Side-chain swaps in an antibody against perlustrin

An arginine on a strand of perlustrin, a protein from the abalone Haliotis laevigata, sets a positive charge beside a largely nonpolar patch. The binder modelled against this site is an antibody Fv. All structures and binding effects described here come from computation rather than experiment.

Target: LSCASCENAACPAIGLPCKPSEYVYTPCGCCPQCPLELGQPCGSFTQRCQFDLWCLRRKGNKIEAYKYVPWHLDFKGVCARVDV

Starting design: VH: EVQLVESGGGLVQPGGSLRLSCAASGFTVKYELMNWVRQAPGKGLEWVGEITMAGGGGTTHYAESVKGRFTISRDDSKNSLYLQMNSLKTEDTAVYYCARPQFYHGKGSTVTYTFDPWGQGTTVTVSS VL: DIVMTQTPLSLSVTPGQPASISCKSSQSLLDSYGNTPLNWVLQKPGQSPQRLIYEASKRASGVPDRFSGSGSGTDFTLKISRVEAEDVGVYYCMQSMFSPTFGQGTKLEIK

Modelled complex:
């Protein structure tokens, strides 16, 4: 719920491989990252997957998926394609 | 073009073993929740089992009719899915398909799916 | 396991006429999120199965609009408003709420 302020946060000097318009953040994260790619691990404490990808897991007989994983869940999945 | 091609079917005696292969092109098997489905002669479709994405642990699940006898595996370097069938019975006679779920946005933050693509199938005949 | 029961098991239809296929599930296919993962699959003669309808009523890409799905809970229907020669084959309903199960299939033939 509560995040530390990002005022004056020092981010590493990095050249991210994605466009600035694609930058995303981890929950309460202050520094930009690229969205996760197809097949990469994702979950409650990672940035989101790329636009057309959802964080997906098999849990028992169900398949669960989130475009934006709620931070309060203990969710671990894999970025997968989902049609709309 | 997305394709699945099964192979390795044939004639085998009851109690025997056979290993089926499913070669994928146009997509990467390790990122998919891959499935086997079979169809006995003159009968309908029956789900056999699944293997989850490698990033999710690669766990397997099976229909009760094959549990303990069949094993699904994958070889990421060959982009291929396998079905090892042991202790074969005459009722295992079928065309075997591999299939990939196509996920669709469901209500809220969920998904549903149906299979697309299906492979062309490989025939297994278990008889004396 | 969820048992899927189709009726009829065989249909013979004059081209241009409608067709209707029923599918009943042994338990409700309304999941806890409000989805209904009931699918229709077509297997044309000599071919592999192909997707047709998902989420009870949504047409997969490339499926003509003469195909429509409806229903909820345990009772589902596939309708073809005007059957064409290319529609021959076996139609299966399939649930994907749990480990998938299929109906027995309905063979559609042209009269």
């Amino acid at each position: 719920l509560s995040c530390a302020s990002c005022e004056n946060a020092a981010c590493p000097a990095i050249g991210l491989p994605c466009k600035p318009s694609e930058y995303v953040y981890t929950p309460c994260g202050c520094c930009p990252q690229c969205p996760l790619e197809l097949g990469q691990p994702c979950g409650s404490f990672t940035q989101r997957c790329q636009f057309d990808l959802w964080c997906l897991r098999r849990k028992g007989n169900k398949i669960e998926a989130y475009k934006y994983v709620p931070w309060h869940l203990d969710f671990k999945g894999v970025c997968a394609r989902v049609d709309v | 073009e997305v394709q699945l091609v099964e192979s390795g079917g044939g004639l085998v005696q009851p109690g025997g073993s056979l290993r089926l292969s499913c070669a994928a092109s146009g997509f990467t098997v390790k990122y998919e929740l891959m499935n086997w489905v079979r169809q006995a002669p003159g009968k309908g479709l029956e789900w056999v089992g699944e293997i989850t994405m490698a990033g999710g642990g690669g766990t397997t699940h099976y229909a009760e009719s094959v549990k303990g006898r069949f094993t699904i595996s994958r070889d990421d370097s060959k982009n291929s899915l396998y079905l090892q069938m042991n202790s074969l019975k005459t009722e295992d006679t079928a065309v075997y398909y591999c299939a990939r779920p196509q996920f669709y946005h469901g209500k809220g933050s969920t998904v549903t799916y149906t299979f697309d693509p299906w492979g062309q199938g490989t025939t297994v005949t278990v008889s004396s | 396991d969820i048992v899927m029961t189709q009726t009829p098991l065989s249909l013979s239809v004059t081209p241009g006429q409608p067709a209707s296929i029923s599918c009943k599930s042994s338990q409700s296919l309304l999941d806890s999120y409000g989805n209904t993962p009931l699918n229709w699959v077509l297997q044309k003669p000599g071919q592999s199965p192909q997707r047709l309808i998902y989420e009870a009523s949504k047409r997969a890409s490339g499926v003509p609009d003469r195909f429509s799905g409806s229903g909820s809970g345990t009772d589902f229907t596939l309708k073809i408003s005007r059957v064409e020669a290319e529609d021959v084959g076996v139609y299966y309903c399939m649930q994907s709420m749990f480990s998938p199960t299929f109906g027995q299939g309905t063979k559609l033939e042209i009269k």

The prefixes H: and L: mark the binder's heavy and light chains, and unprefixed residues belong to the target. Numbering is sequential along each chain. At the start, H:E50 forms a salt bridge with the arginine, R58, while the CDR-H3 loop lies against W54, L56, I63, A65, Y66 and the target's tail, V82 to V84. Each variant is built on the best design so far and compared with it, and its swaps are dropped unless stated otherwise.

Which direction does predicted binding move with H:Y104I/H105Y/S109T? In CDR-H3, H:Y104 rests on D83 and H:S109 on Y66, while H:H105 touches W54 and V84 and shares a backbone hydrogen bond with D83.

Result: It stays about flat. Tyrosine keeps the histidine's contacts, threonine adds a backbone bond to A65, and isoleucine only grazes the tail. Small gains and losses may cancel.

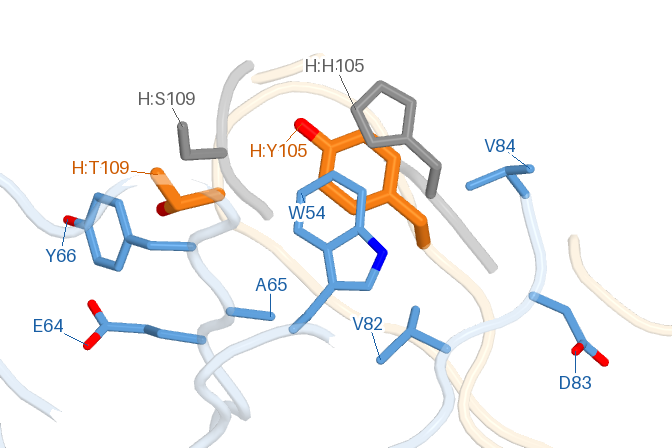
H:H105Y/S109T near target W54, A65, Y66 and D83, with old side chains gray, new ones orange and target residues blue. Throughout, dashed lines are the polar contacts of just the one model drawn; a bond that most other predictions lack is treated as absent in the text.

Is H:G108R/S109G predicted to help, hurt or be neutral? H:G108 brushes W54, and H:S109 lies against Y66.

Result: Neutral. The model cannot place this variant reliably, so contacts offer no explanation.

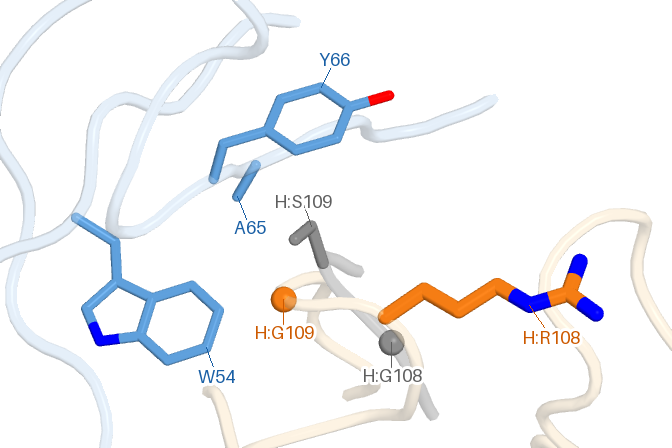
H:G108R/S109G with target W54, A65 and Y66.

How does H:Q102E alter the modelled interaction? This CDR-H3 glutamine hydrogen-bonds to D83.

Result: It is essentially unaltered. Glutamate trades the hydrogen bond for a negative charge close to the aspartate, normally an unfavorable arrangement. New contacts from H:H105, including a hydrogen bond to W54, may compensate.

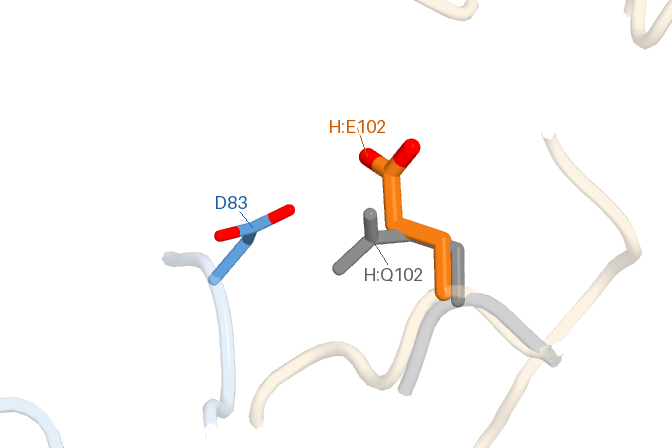
H:Q102E beside target D83.

Which way does computed binding move with H:F103H? The phenylalanine sits against L56, I63 and V82, and its backbone bonds to that of D83.

Result: Downward. No dependable structure emerges, but the smaller, more polar histidine is plausibly a poorer partner for these aliphatic side chains.

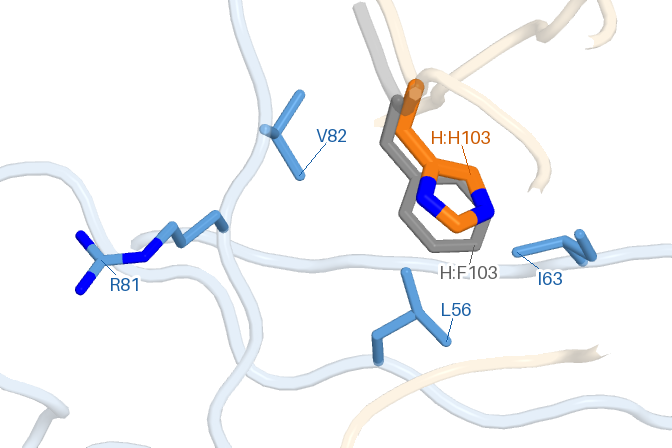
H:F103H among target L56, I63, R81 and V82.

Does H:H105I help, hurt or leave predicted binding alone? The histidine contacts W54 and V84 and pairs with the D83 backbone.

Result: It is about neutral. Where the isoleucine sits is uncertain, though the outcome suggests that the histidine ring is dispensable.

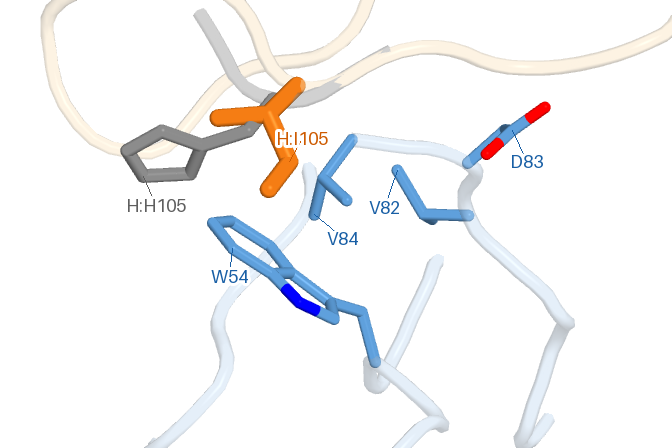
H:H105I with target W54, V82, D83 and V84.

What does H:E50Y/F103I/H105M do to the predicted interaction? H:E50 in CDR-H2 pairs with R58, H:F103 covers L56, I63 and V82, and H:H105 meets W54 and V84.

Result: It is diminished, and the geometry is unresolved. Tyrosine cannot supply the charge that complemented R58, which is one possible cause, but the swaps cannot be judged separately.

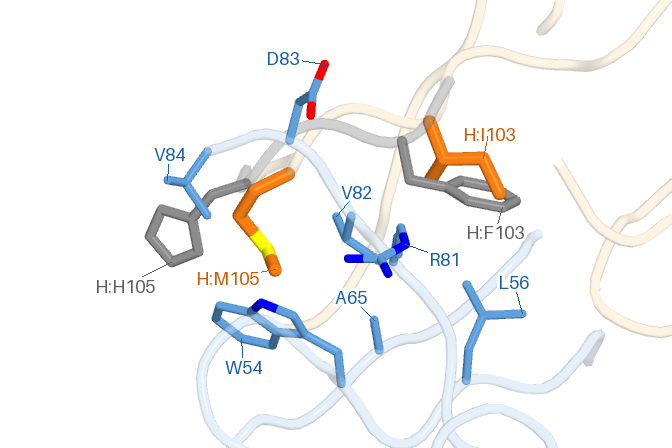
H:F103I/H105M with target W54, L56, V82 and D83.

Where does predicted binding go with H:S109Y? The serine leans on Y66.

Result: It stays level. Tyrosine keeps that contact and gains a backbone bond to A65. Elsewhere, some packing against I63, R58 and V78 is lost, perhaps offsetting the gain.

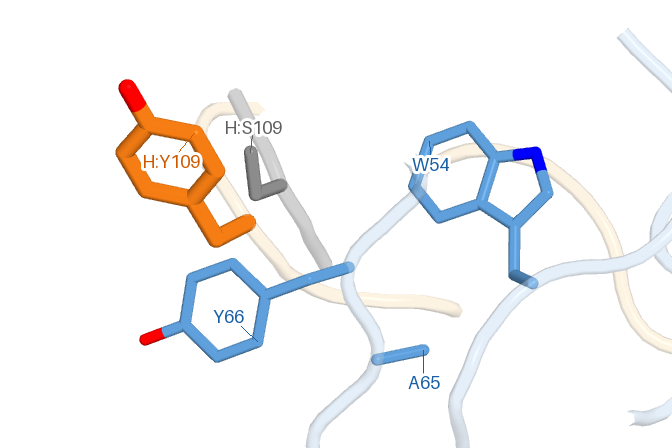
H:S109Y near target W54, A65 and Y66.

How does H:S109N rate in the predictions: helpful, harmful or neutral? It replaces the same serine beside Y66 with an amide.

Result: Slightly helpful, and the swap is carried forward. Asparagine lies against Y66 as serine does, so the contacts do not explain the small advantage.

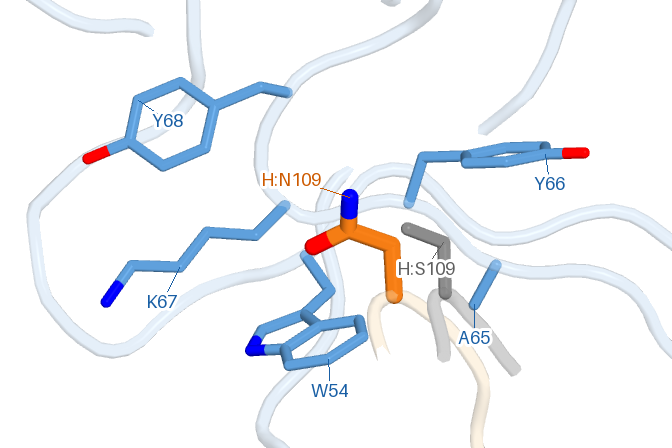
H:S109N near target W54, A65, Y66 and Y68.

How does H:G56L/F103L change the computed interaction? H:G56 in CDR-H2 scarcely reaches V78, while H:F103 contacts L56, I63 and V82.

Result: It is greatly enhanced, and this becomes the best design so far. H:L56 now rests on V78, and H:L103 keeps V82 and the backbone bond to D83. H:N109 and H:V111 gain backbone bonds to A65 and I63 respectively, and H:M53 reaches A80, although H:V111 leaves W54 and A65 and H:T52 eases off R58. Added nonpolar cover on V78 and closer backbone pairing may both contribute, but neither swap can take the credit alone.

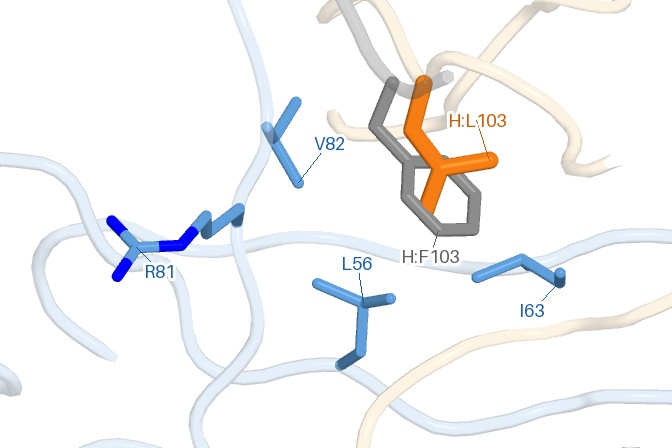
H:F103L among target L56, I63, R81 and V82.

Which direction does modelled binding take with H:L103Y/V111Y? Both residues touch V82. H:L103 also bonds to the D83 backbone, and H:V111 meets I63 through packing and a backbone bond.

Result: Sharply downward. There is no trustworthy pose to inspect. Bulky rings with polar hydroxyls may crowd a nonpolar area where the backbones need to lie close.

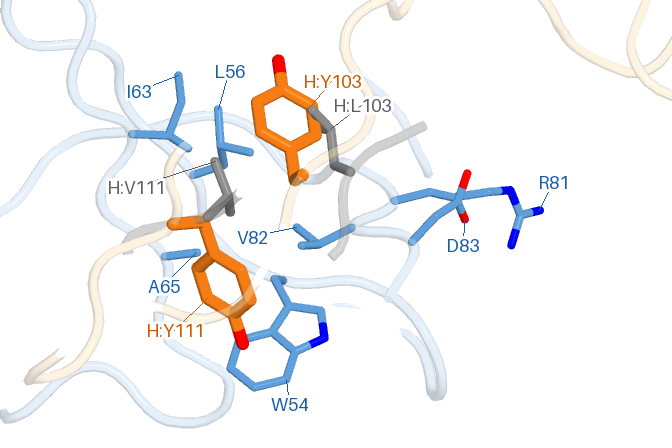
H:L103Y/V111Y with target W54, L56, I63 and V82.

Is H:E50R/V111L expected to help, hurt or make no difference? H:E50 holds the salt bridge to R58, and H:V111 lies against I63 and V82.

Result: It hurts predicted binding badly, and the binder's placement is doubtful. Arginine would face R58 with a like charge, a likely penalty, though the longer leucine could also disturb the fit.

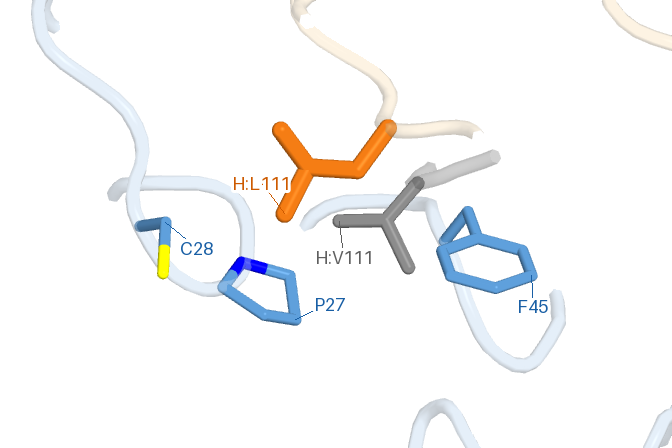
H:V111L, with the old binder laid onto the new pose, near target P27, C28 and F45.

How does H:T52Q affect the predicted interaction? This CDR-H2 threonine makes only glancing contact with R58.

Result: It is diminished. Glutamine merely skims R58 and I63, and the H:E50 salt bridge disappears, along with some packing on V78 and V82. The longer neutral side chain may disrupt the charge pair without replacing it, outweighing contacts gained elsewhere.

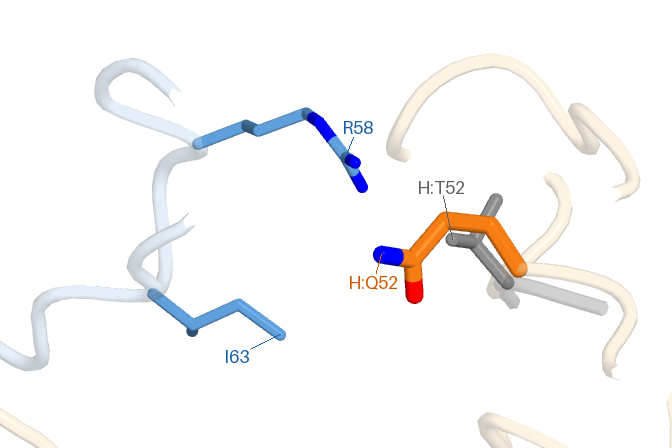
H:T52Q beside target R58 and I63.

Which way does predicted binding shift with H:L33Q/N109M? H:L33 in CDR-H1 presses on I63, while H:N109 touches Y66 and bonds to the A65 backbone.

Result: Downward. Methionine preserves the asparagine's contacts, but glutamine hardly reaches I63 or R58. The H:E50 salt bridge and the contact of H:M53 with V78 are also lost. This casts suspicion on the polar swap at H:33 without isolating it.

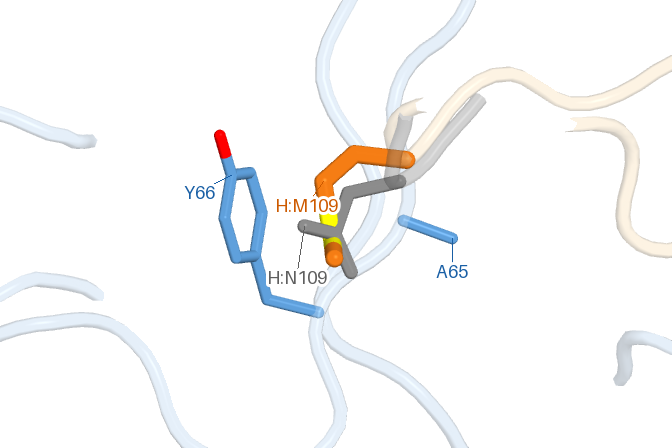
H:N109M beside target A65 and Y66.

Does H:L103T/H105N come out helpful, harmful or neutral in the model? H:L103 touches V82, and H:H105 touches W54 and hydrogen-bonds to the A65 backbone. Both pair with the backbone of D83.

Result: Very harmful, with no reliable structure. Shorter, polar side chains probably cover V82 and W54 poorly, though each swap's share is unknown.

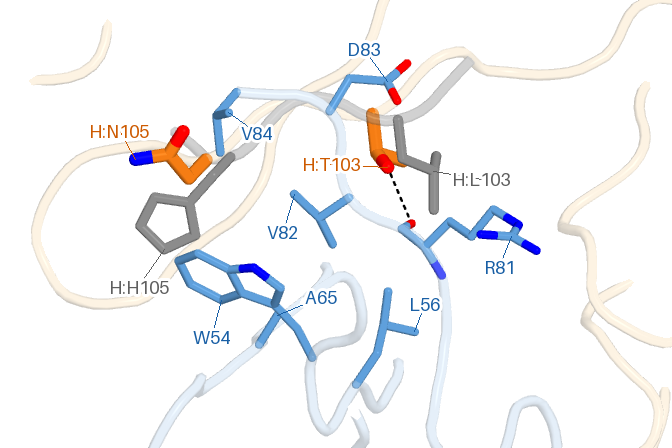
H:L103T/H105N with target W54, A65, V82 and D83.

What happens to the computed interaction with H:Q102N? The glutamine forms a hydrogen bond with D83.

Result: It is left about the same. Asparagine also bonds to D83, so an amide one carbon shorter appears to serve equally well.

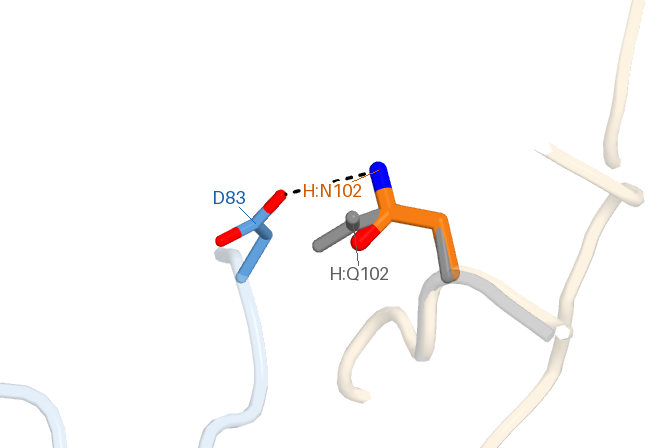
H:Q102N beside target D83.

Where does expected binding move with H:Y31F/N109F? H:Y31 in CDR-H1 lies over L38 and G39, and H:N109 meets Y66 and the A65 backbone.

Result: Nowhere of note. Both phenylalanines keep these contacts, suggesting that neither the hydroxyl nor the amide is essential. Other contacts shift, including the loss of a salt bridge between L:D31 and K62, with little net effect.

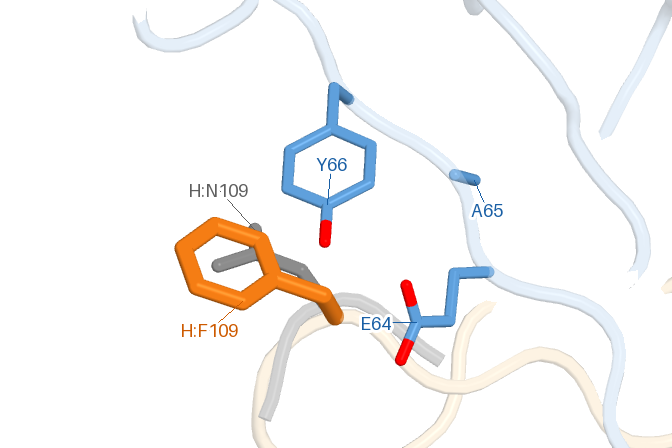
H:N109F near target E64, A65 and Y66.

Is H:T52D/Y104L/H105M predicted to help, hurt or be neutral? H:T52 grazes R58, H:Y104 rests on D83, and H:H105 contacts W54 and the backbones of A65 and D83.

Result: It helps, and all these swaps are carried forward. H:D52 forms a salt bridge with R58 as H:E50 gives up its own, and H:L104 stays on D83. H:M105 keeps the D83 backbone bond and spreads across W54, A65, V82 and V84, a surface suited to a flexible nonpolar chain. The new charge pair, the broader packing or both could account for the gain.

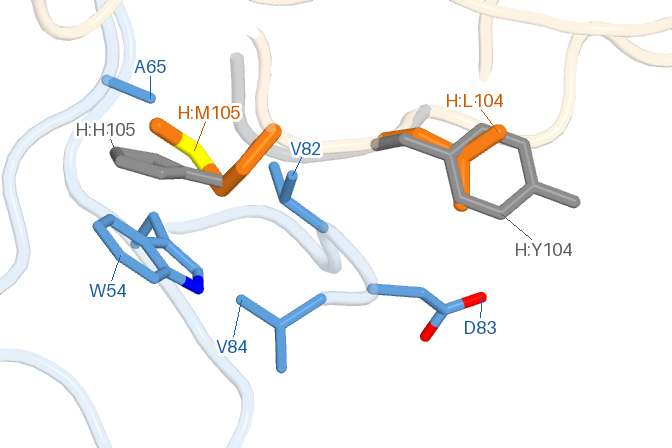
H:Y104L/H105M with target W54, A65, V82, D83 and V84.

How does H:M53Y alter the predicted interaction? This CDR-H2 methionine sits against target L56 and A80.

Result: It is effectively unaltered. Tyrosine keeps those contacts and adds V78, and H:E50 regains its bridge to R58. However, H:L104 leaves D83, and L:D31 and L:Y33 let go of K62, so the changes may balance.

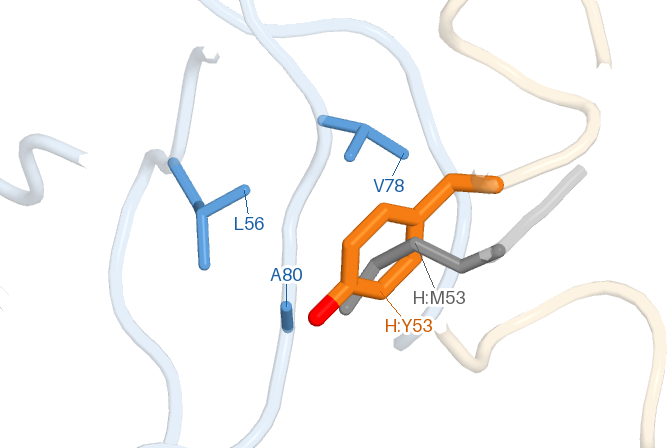
H:M53Y near target L56, V78 and A80.

The best design overall carries H:T52D/G56L/F103L/Y104L/H105M/S109N. It is predicted to bind far better than the start, with moderate confidence in the modelled interface.

Final design: VH: EVQLVESGGGLVQPGGSLRLSCAASGFTVKYELMNWVRQAPGKGLEWVGEIDMAGLGGTTHYAESVKGRFTISRDDSKNSLYLQMNSLKTEDTAVYYCARPQLLMGKGNTVTYTFDPWGQGTTVTVSS VL: DIVMTQTPLSLSVTPGQPASISCKSSQSLLDSYGNTPLNWVLQKPGQSPQRLIYEASKRASGVPDRFSGSGSGTDFTLKISRVEAEDVGVYYCMQSMFSPTFGQGTKLEIK

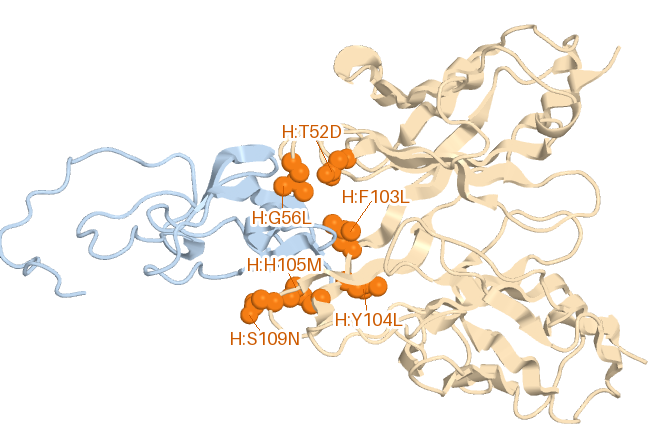
The whole final complex, with the target pale blue, the binder pale orange and side chains that differ from the start as orange spheres.

The predictions favor a binder that pairs its CDR-H3 backbone with the target and covers the neighboring nonpolar surface. H:103 and H:105 bond to the backbone of D83, H:109 to A65 and H:111 to I63. The favored side chains are leucine at H:103 against V82, methionine at H:105 across W54 and the tail, valine at H:111 against I63, and leucine at H:56 over V78, although the evidence for these comes from combined swaps. R58 is best met by an acid, whether aspartate at H:52 or glutamate at H:50.

There is more freedom elsewhere. Either amide serves at H:102, tyrosine or phenylalanine at H:31, and methionine or tyrosine at H:53. H:109 accepts varied side chains, with a slight predicted edge for asparagine over serine.

The predictions argue against histidine at H:103 and glutamine at H:52. Combined swaps also warn against replacing the acid at H:50 with arginine or tyrosine, putting glutamine at H:33, placing tyrosines at both H:103 and H:111, or using short polar residues at both H:103 and H:105.